The target was a methylated-DNA-[protein]-cysteine S-methyltransferase DNA binding domain-containing protein from the Microgenomates group, or possibly one domain of it.

Target sequence: MPHLKNPGLFEKVYKIVRTIPKGKVATYGQIAEILGTRDARKVGFALHANRDPNIPCHRVVSKEGQVAVNYAFGGGWKEQKRRLVKEGIGFKDLPRGKAGEMHVDLEKHLWTPEI

Starting minibinder sequence: MNMTKEERKAFLKRALKAFKRLHELMQNGEDGPEADELYRLLEAMYDFWYEMPDDMDPEVEREFRDFFGD

Folding the sequences together gives this model.
């Protein structure tokens, strides 16, 4: 087994995600930057391991505002979108059959944390 | 660390399988001993992946990227 060097690294991610306000979203890259890493994959990894339904993982989206195709394995992108819409988050209004329906309007909803 | 390149690849594949199973359990509300075990495995994988050498198998890396919806 690999040696564990940072017990609770998942908890560091969840602590940051807890601070994303309702009605806002953060990108994987923003969370990674706060953690001191350039590898956004680490954030996605931790979010997919989350067992606590009170952690607002649905508020984390891609750099372009895209919801996750494989969100929580249980609902996919439509479930993530449903949760965000319930919180008042708007999505881009693009023609039918275009990817915009999966993209949050980041101009209105991107979280801008003070570091 | 005693792991060869092949052992690392097998470990990563096993961790991905654990991810999928954990998600299935949590989707079904089965937050018990099996979920605890899988969570511990994934936490070890997260720490290992954070320090993974750049020579990780491209097939495994692609599979992980697909999983996260990059």

All structures and changes in binding described here were computational predictions, and none was checked by experiment.

## Mutant 1: F11Y + D36W

Binder F11, in helix 1, had no consistent contact with the target, whereas D36, in helix 2, formed a salt bridge with target R51. Replacing both was predicted to impair binding, and the starting design remained the running best. The complex could not be modelled reliably. Loss of the charge pair was a plausible cause, although neither mutation was tested alone.

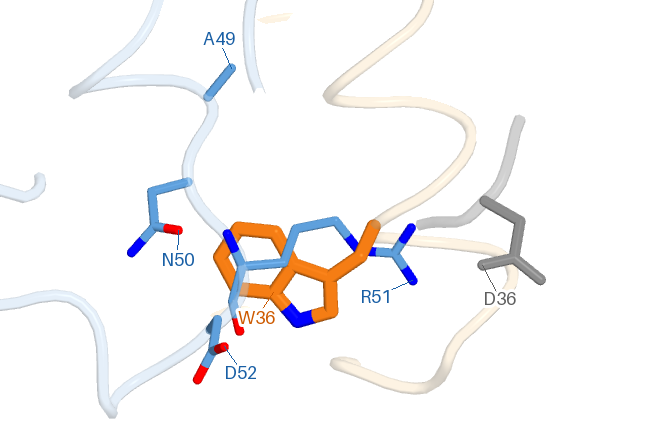
D36W overlaid on the earlier design's pose near target A49, N50, R51 and D52, with the old side chain gray, the new one orange and target residues blue. Only one of the repeated predictions is pictured each time, with dashes for its possible hydrogen bonds; the discussion ignores those that don't recur across predictions.

## Mutant 2: W49Y

In helix 2, binder W49 rested against target R41 and F45. Tyrosine was predicted to be tolerated but was not retained. It contacted target K42 instead, suggesting that a smaller aromatic ring could find comparable packing nearby.

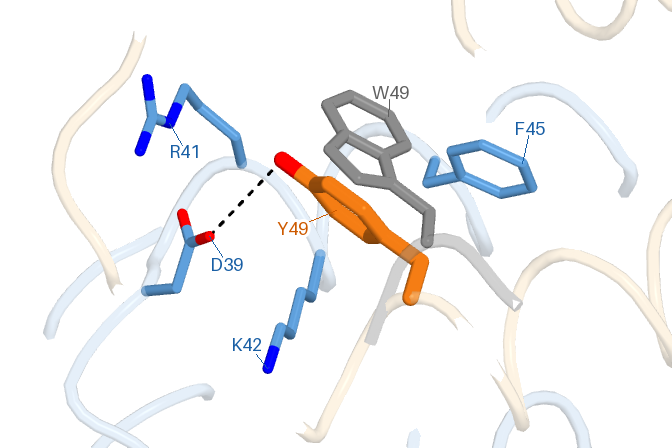
W49Y beside target D39, R41, K42 and F45.

## Mutant 3: F19D

Binder F19, in helix 1, lay against target F45, H48 and A49. The aspartate mutant was predicted to bind more weakly and was set aside. No reliable bound arrangement emerged, probably because a short, charged side chain was costly to bury against this largely nonpolar patch.

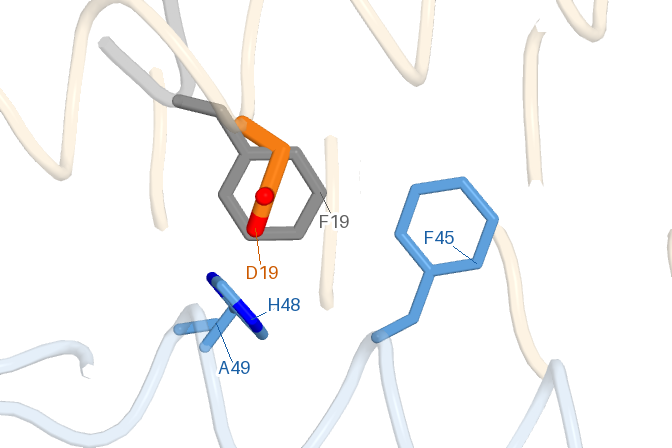
F19D with target F45, H48 and A49.

## Mutant 4: Y39H

Binder Y39, in helix 2, touched target F10 and R51. Histidine was predicted to improve binding, and this mutant became the running best. H39 kept both contacts and added a hydrogen bond to the backbone of target A49, which its compact polar ring may have been better placed to reach. Elsewhere, binder Q27 and D47 gained hydrogen bonds to the backbone of target Y71 and L9, respectively, while binder H23 lost its bond to target H48.

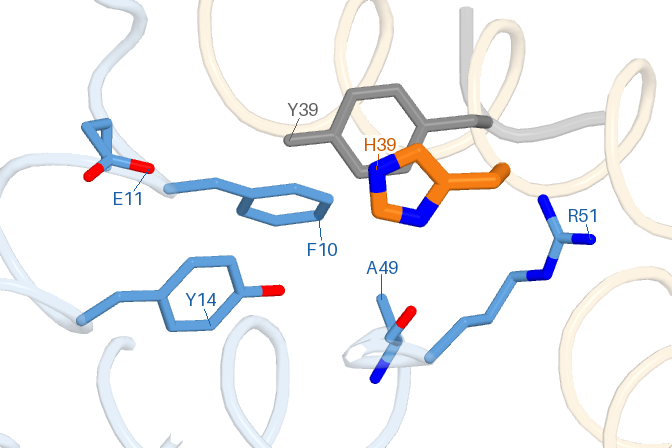
Y39H among target F10, E11, Y14, A49 and R51.

## Mutant 5: D54S

The binder loop residue D54 formed a salt bridge with target K42 and a backbone hydrogen bond with target R41, but sat near the like-charged target D39. Serine left predicted binding essentially unchanged and was not adopted. Only the backbone bond persisted at this position, so relief of repulsion may have offset the lost salt bridge.

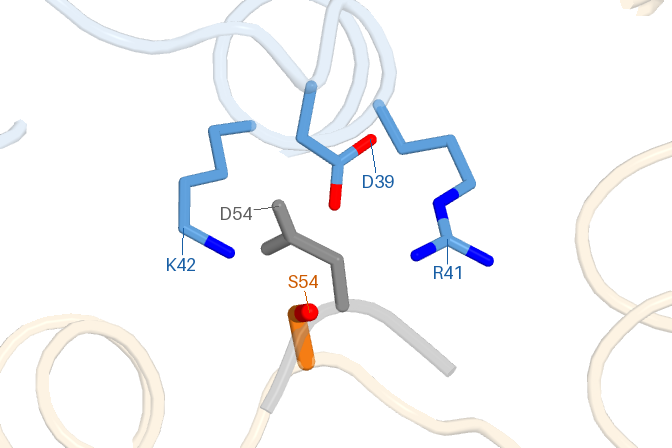
D54S near target D39, R41 and K42.

## Mutant 6: D36M + Y50R

Within helix 2, binder D36 paired with target R51, and binder Y50 contacted target L9, L35 and K42. The double mutant was less likely to bind, by the model, and was discarded. M36 touched target R51 without complementing its charge, while R50 only grazed the similarly positive target K42. Binder Y46, D47 and D54 also lost hydrogen bonds. Either mutation could have contributed.

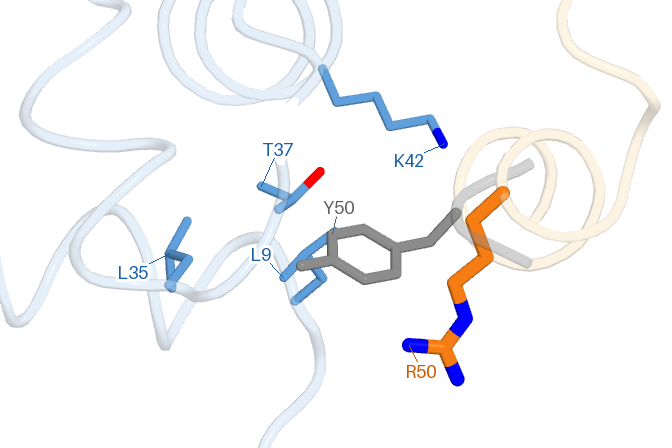
Y50R with target L9, L35, T37 and K42.

## Mutant 7: H39D

Binder H39 contacted target F10 and R51 and hydrogen-bonded to the backbone of target A49. Aspartate was predicted to be severely damaging, so histidine stayed. The model gave no dependable placement of the binder. Despite the neighbouring target arginine, this position seemed to need the packing of a ring, as tyrosine and histidine provided, more than a negative charge.

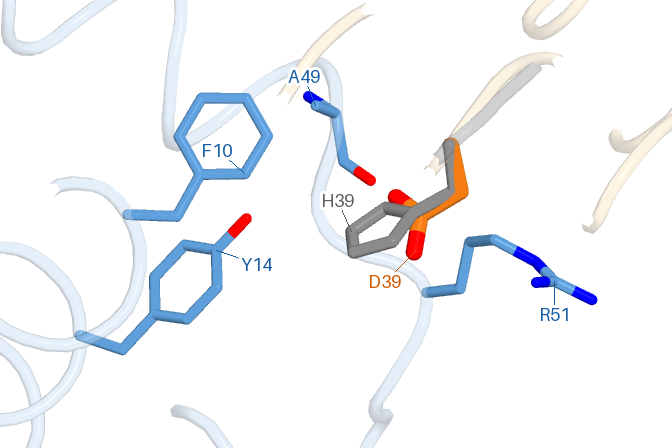
H39D overlaid on the earlier design's pose, near target F10, Y14, A49 and R51.

## Mutant 8: L42W + F68Q

Binder L42, in helix 2, touched target F10 and F45, and binder F68, in helix 3, touched target F45 and H48. Together the mutations were predicted to impair binding greatly, and neither was kept. The bound structure was uncertain. Tryptophan may have crowded the surface around target F45, and glutamine may have covered it poorly, but their effects could not be separated.

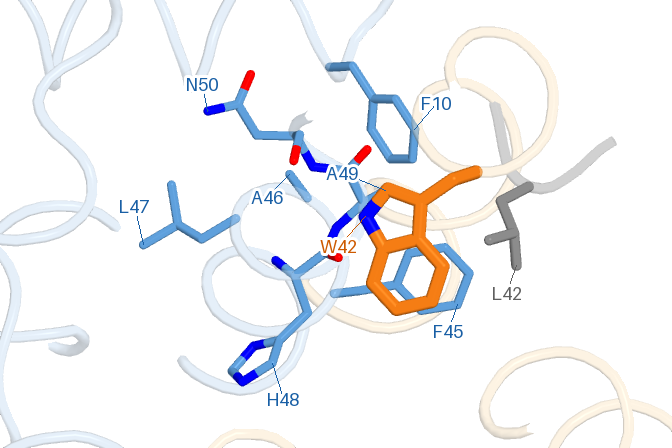
L42W overlaid on the earlier design's pose, with target F10 and F45 through N50.

## Mutant 9: D70L

The binder's C-terminal D70 lay close to another acidic residue, target E64. Leucine was predicted to be advantageous and joined Y39H in the running best. L70 settled against target Y28 and R41, apparently exchanging repulsion for packing on an aromatic ring and the arginine side chain. Binder Q27 also gained a hydrogen bond to the backbone of target F73, and binder L42 reached target A49.

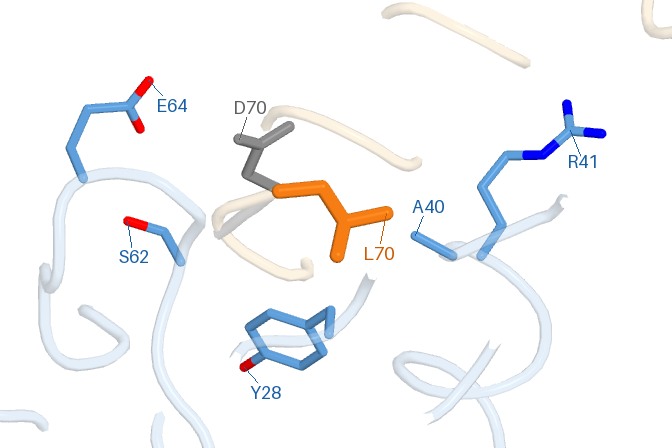
D70L among target Y28, A40, R41, S62 and E64.

## Mutant 10: Y50H + D54T

Binder Y50 lay against target L9 and K42, while binder D54 made a backbone hydrogen bond with target R41. This mutant was predicted to bind far more weakly and was dropped. H50 and T54 made only marginal contact with target K42 and R41, respectively, and binder Q27 lost its bonds to target Y71 and F73. Since serine had been tolerated at position 54, the smaller ring at 50 was a reasonable, though unproven, suspect.

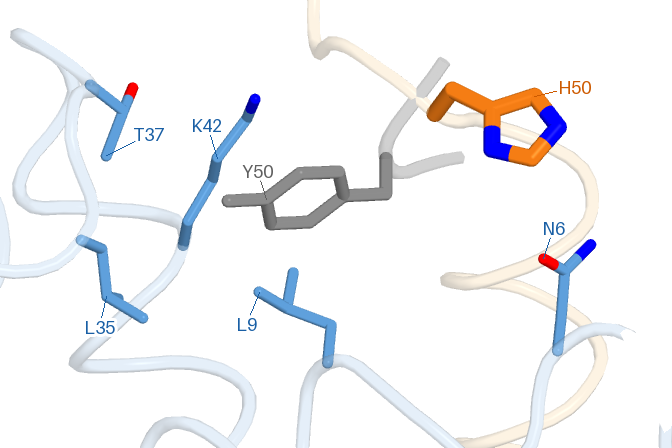
Y50H near target N6, L9, L35, T37 and K42.

## Mutant 11: F68D

Binder F68 covered target G44, F45 and H48 and made a backbone hydrogen bond to the last. Aspartate made binding much less likely, by the model, and phenylalanine was retained. D68 still touched and hydrogen-bonded to target H48 but no longer reached G44 or F45. A polar contact apparently could not replace aromatic packing on this target helix.

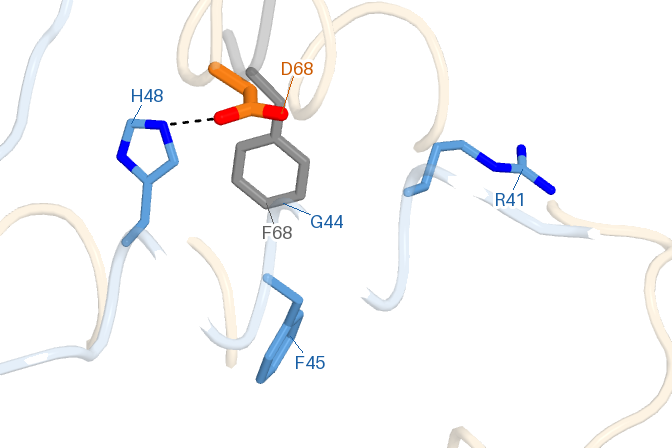
F68D beside target R41, G44, F45 and H48.

## Mutant 12: E43I + L70H

Binder E43, in helix 2, contacted target F10, and binder L70 contacted target Y28 and R41. The pair of mutations was predicted to be highly damaging and was not carried forward. I43 still touched target F10, whereas H70 had no stable partner. This pointed to lost terminal packing, without excluding a cost from E43I.

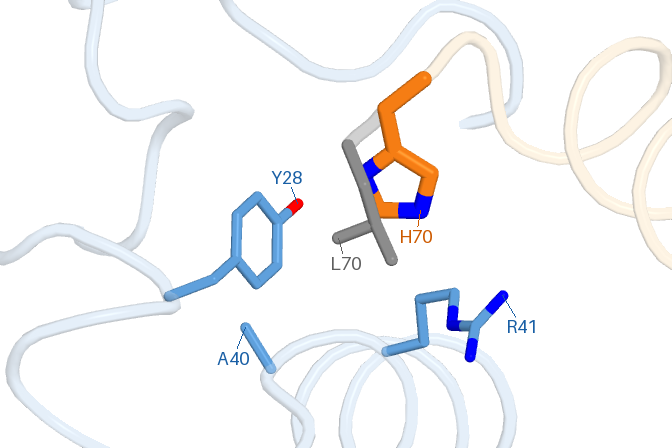
L70H with target Y28, A40 and R41.

## Mutant 13: D47V

In helix 2, binder D47 touched target L9 and hydrogen-bonded to its backbone. Valine was predicted to be tolerated, leaving the running best unchanged. V47 could not form that bond and scarcely reached target L9. Other changes, including a new salt bridge between binder D54 and target R41, may have compensated.

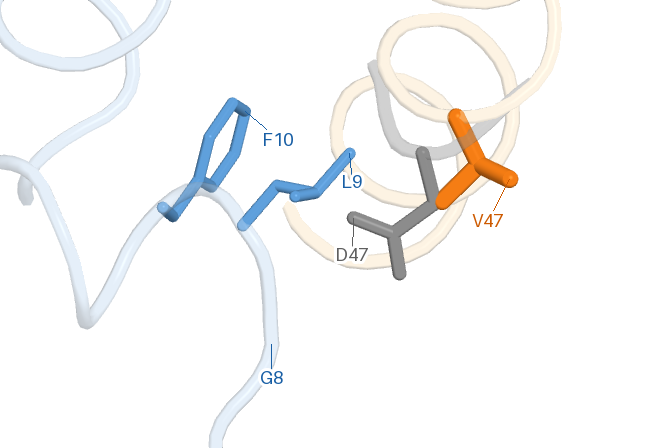
D47V next to target G8, L9 and F10.

## Mutant 14: D47I

Binder D47, with its bond to the backbone of target L9, was next replaced by isoleucine. Predicted binding was about the same, and aspartate stayed. I47 made nonpolar contact with target L4 and L9. Taken with the valine result, this suggested that neither the hydrogen bond nor added packing here was decisive.

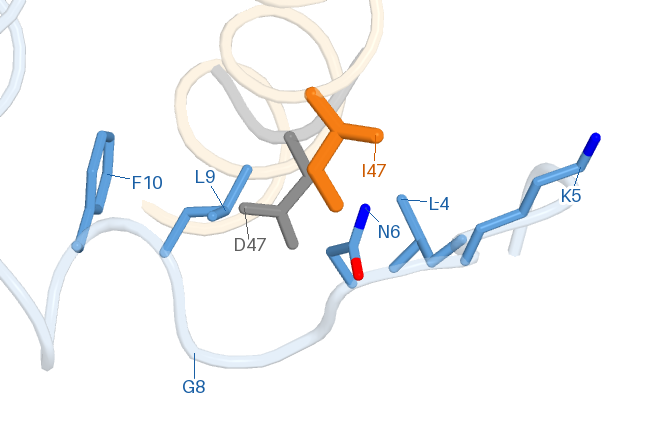
D47I with target L4, K5, N6, G8, L9 and F10.

## Mutant 15: Y50W

Binder Y50, which rested on target L9 and K42, was enlarged to tryptophan. The mutation was predicted to be neutral and was not adopted. W50 preserved those contacts and reached target T37, although binder Q27 lost hydrogen bonds elsewhere. A large aromatic side chain seemed to maintain packing that arginine and histidine had not in the double mutants.

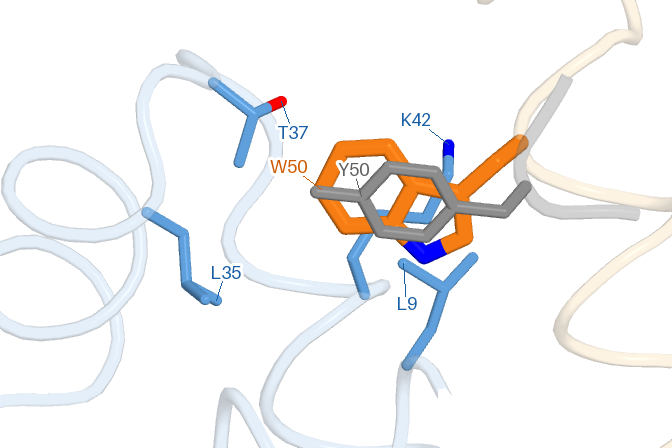
Y50W beside target L9, L35, T37 and K42.

## Mutant 16: L42D + Y46Q

Binder L42 touched target F45 and A49. One helical turn away, binder Y46 contacted target L9, F10, K42 and F45 and hydrogen-bonded to the K42 backbone. The double mutation was predicted to impair binding severely and was rejected. No credible complex was obtained, plausibly because polar side chains now faced the target's central hydrophobic surface, though the share of each was unknown.

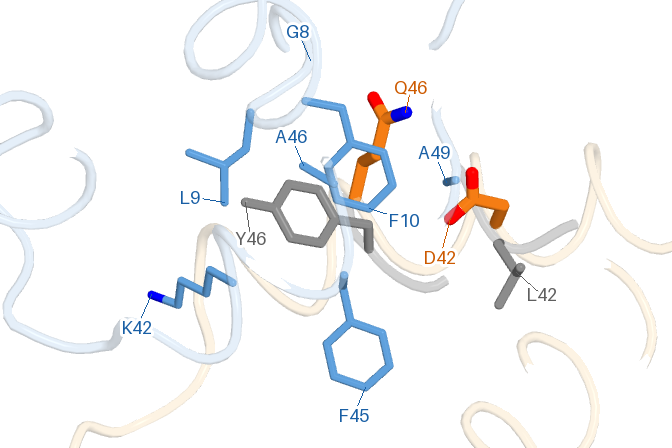
L42D + Y46Q with target L9, F10, K42, F45, A46 and A49.

## Mutant 17: Y46L

Binder Y46, set among target L9, F10, K42 and F45, was changed alone to leucine. This mutant was predicted to bind more weakly, and the running best stood. L46 kept those neighbours and added target A46, but lacked the hydrogen bond to the backbone of target K42. That loss, along with contacts lost by binder Q27 and L42, may have outweighed the new packing.

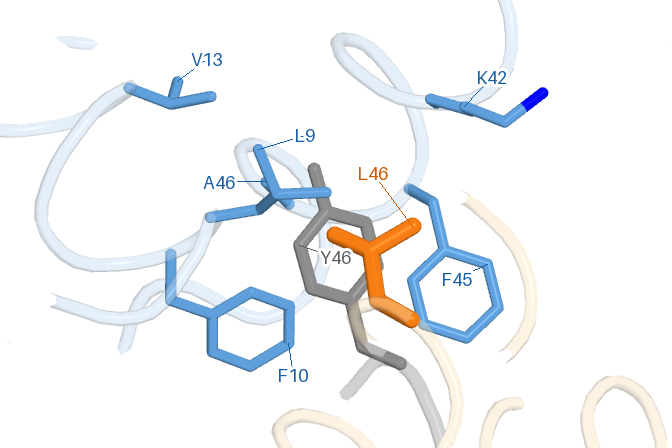
Y46L among target L9, F10, V13, K42, F45 and A46.

## Mutant 18: F19M + Y46L

The same replacement of binder Y46 was combined with methionine in place of binder F19, which lay on target F45, H48 and A49. The combination was predicted to bind more tightly and became the running best. M19 retained the phenylalanine's partners, and L46 touched the same residues as in mutant 17. Comparison with that mutant indicated that F19M was favorable alongside L46, although it was never tested alone. The contacts did not explain the reversal; flexible methionine may have let both residues fit better around target F45.

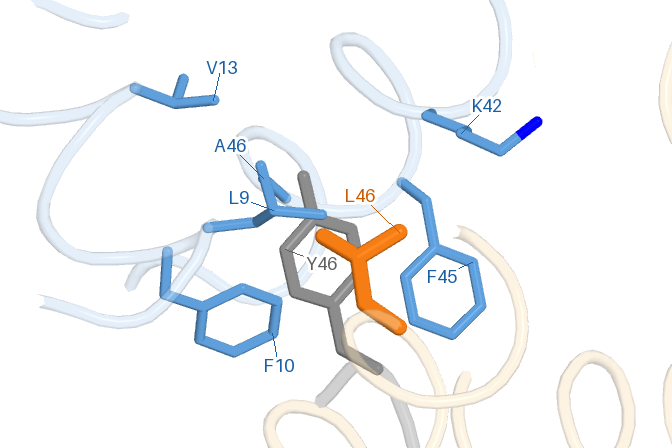
Y46L in the double mutant, with target L9, F10, V13, K42, F45 and A46.

## The overall best design and the target's preferences

Mutant 18 was the best design overall. It carried F19M + Y39H + Y46L + D70L and was predicted to bind far more tightly than the starting design.

Final sequence: MNMTKEERKAFLKRALKAMKRLHELMQNGEDGPEADELHRLLEAMLDFWYEMPDDMDPEVEREFRDFFGL

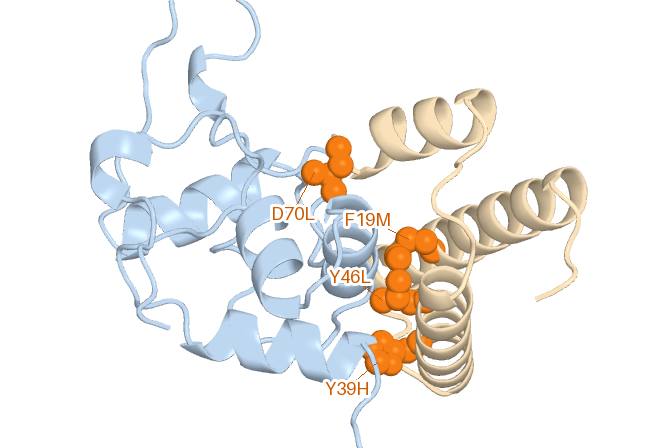
The whole final complex, with the target pale blue, the binder pale orange and side chains that differ from the start as orange spheres.

The predictions favored a hydrophobic centre, formed by binder positions 19, 42, 46 and 68, over target L9, F10 and the helix bearing F45, H48 and A49. Methionine at 19, leucines at 42 and 46, and phenylalanine at 68 made the best combination examined, with L46 favorable only in the company of M19. Around this centre, the model preferred histidine at binder 39, beside target F10, A49 and R51, and leucine at binder 70, against target Y28 and R41. The best design also kept binder D31 and D36 paired with target R51, and a large aromatic residue at 50, although the evidence for needing D36 or that ring came from double mutants, and D31 was never varied.

Binder positions 47, 49 and 54 accepted the single mutations tried without predicted gain. The clearest changes to avoid were aspartate at 19, 39 or 68, and combinations that brought polar side chains into the hydrophobic centre, with or without added bulk.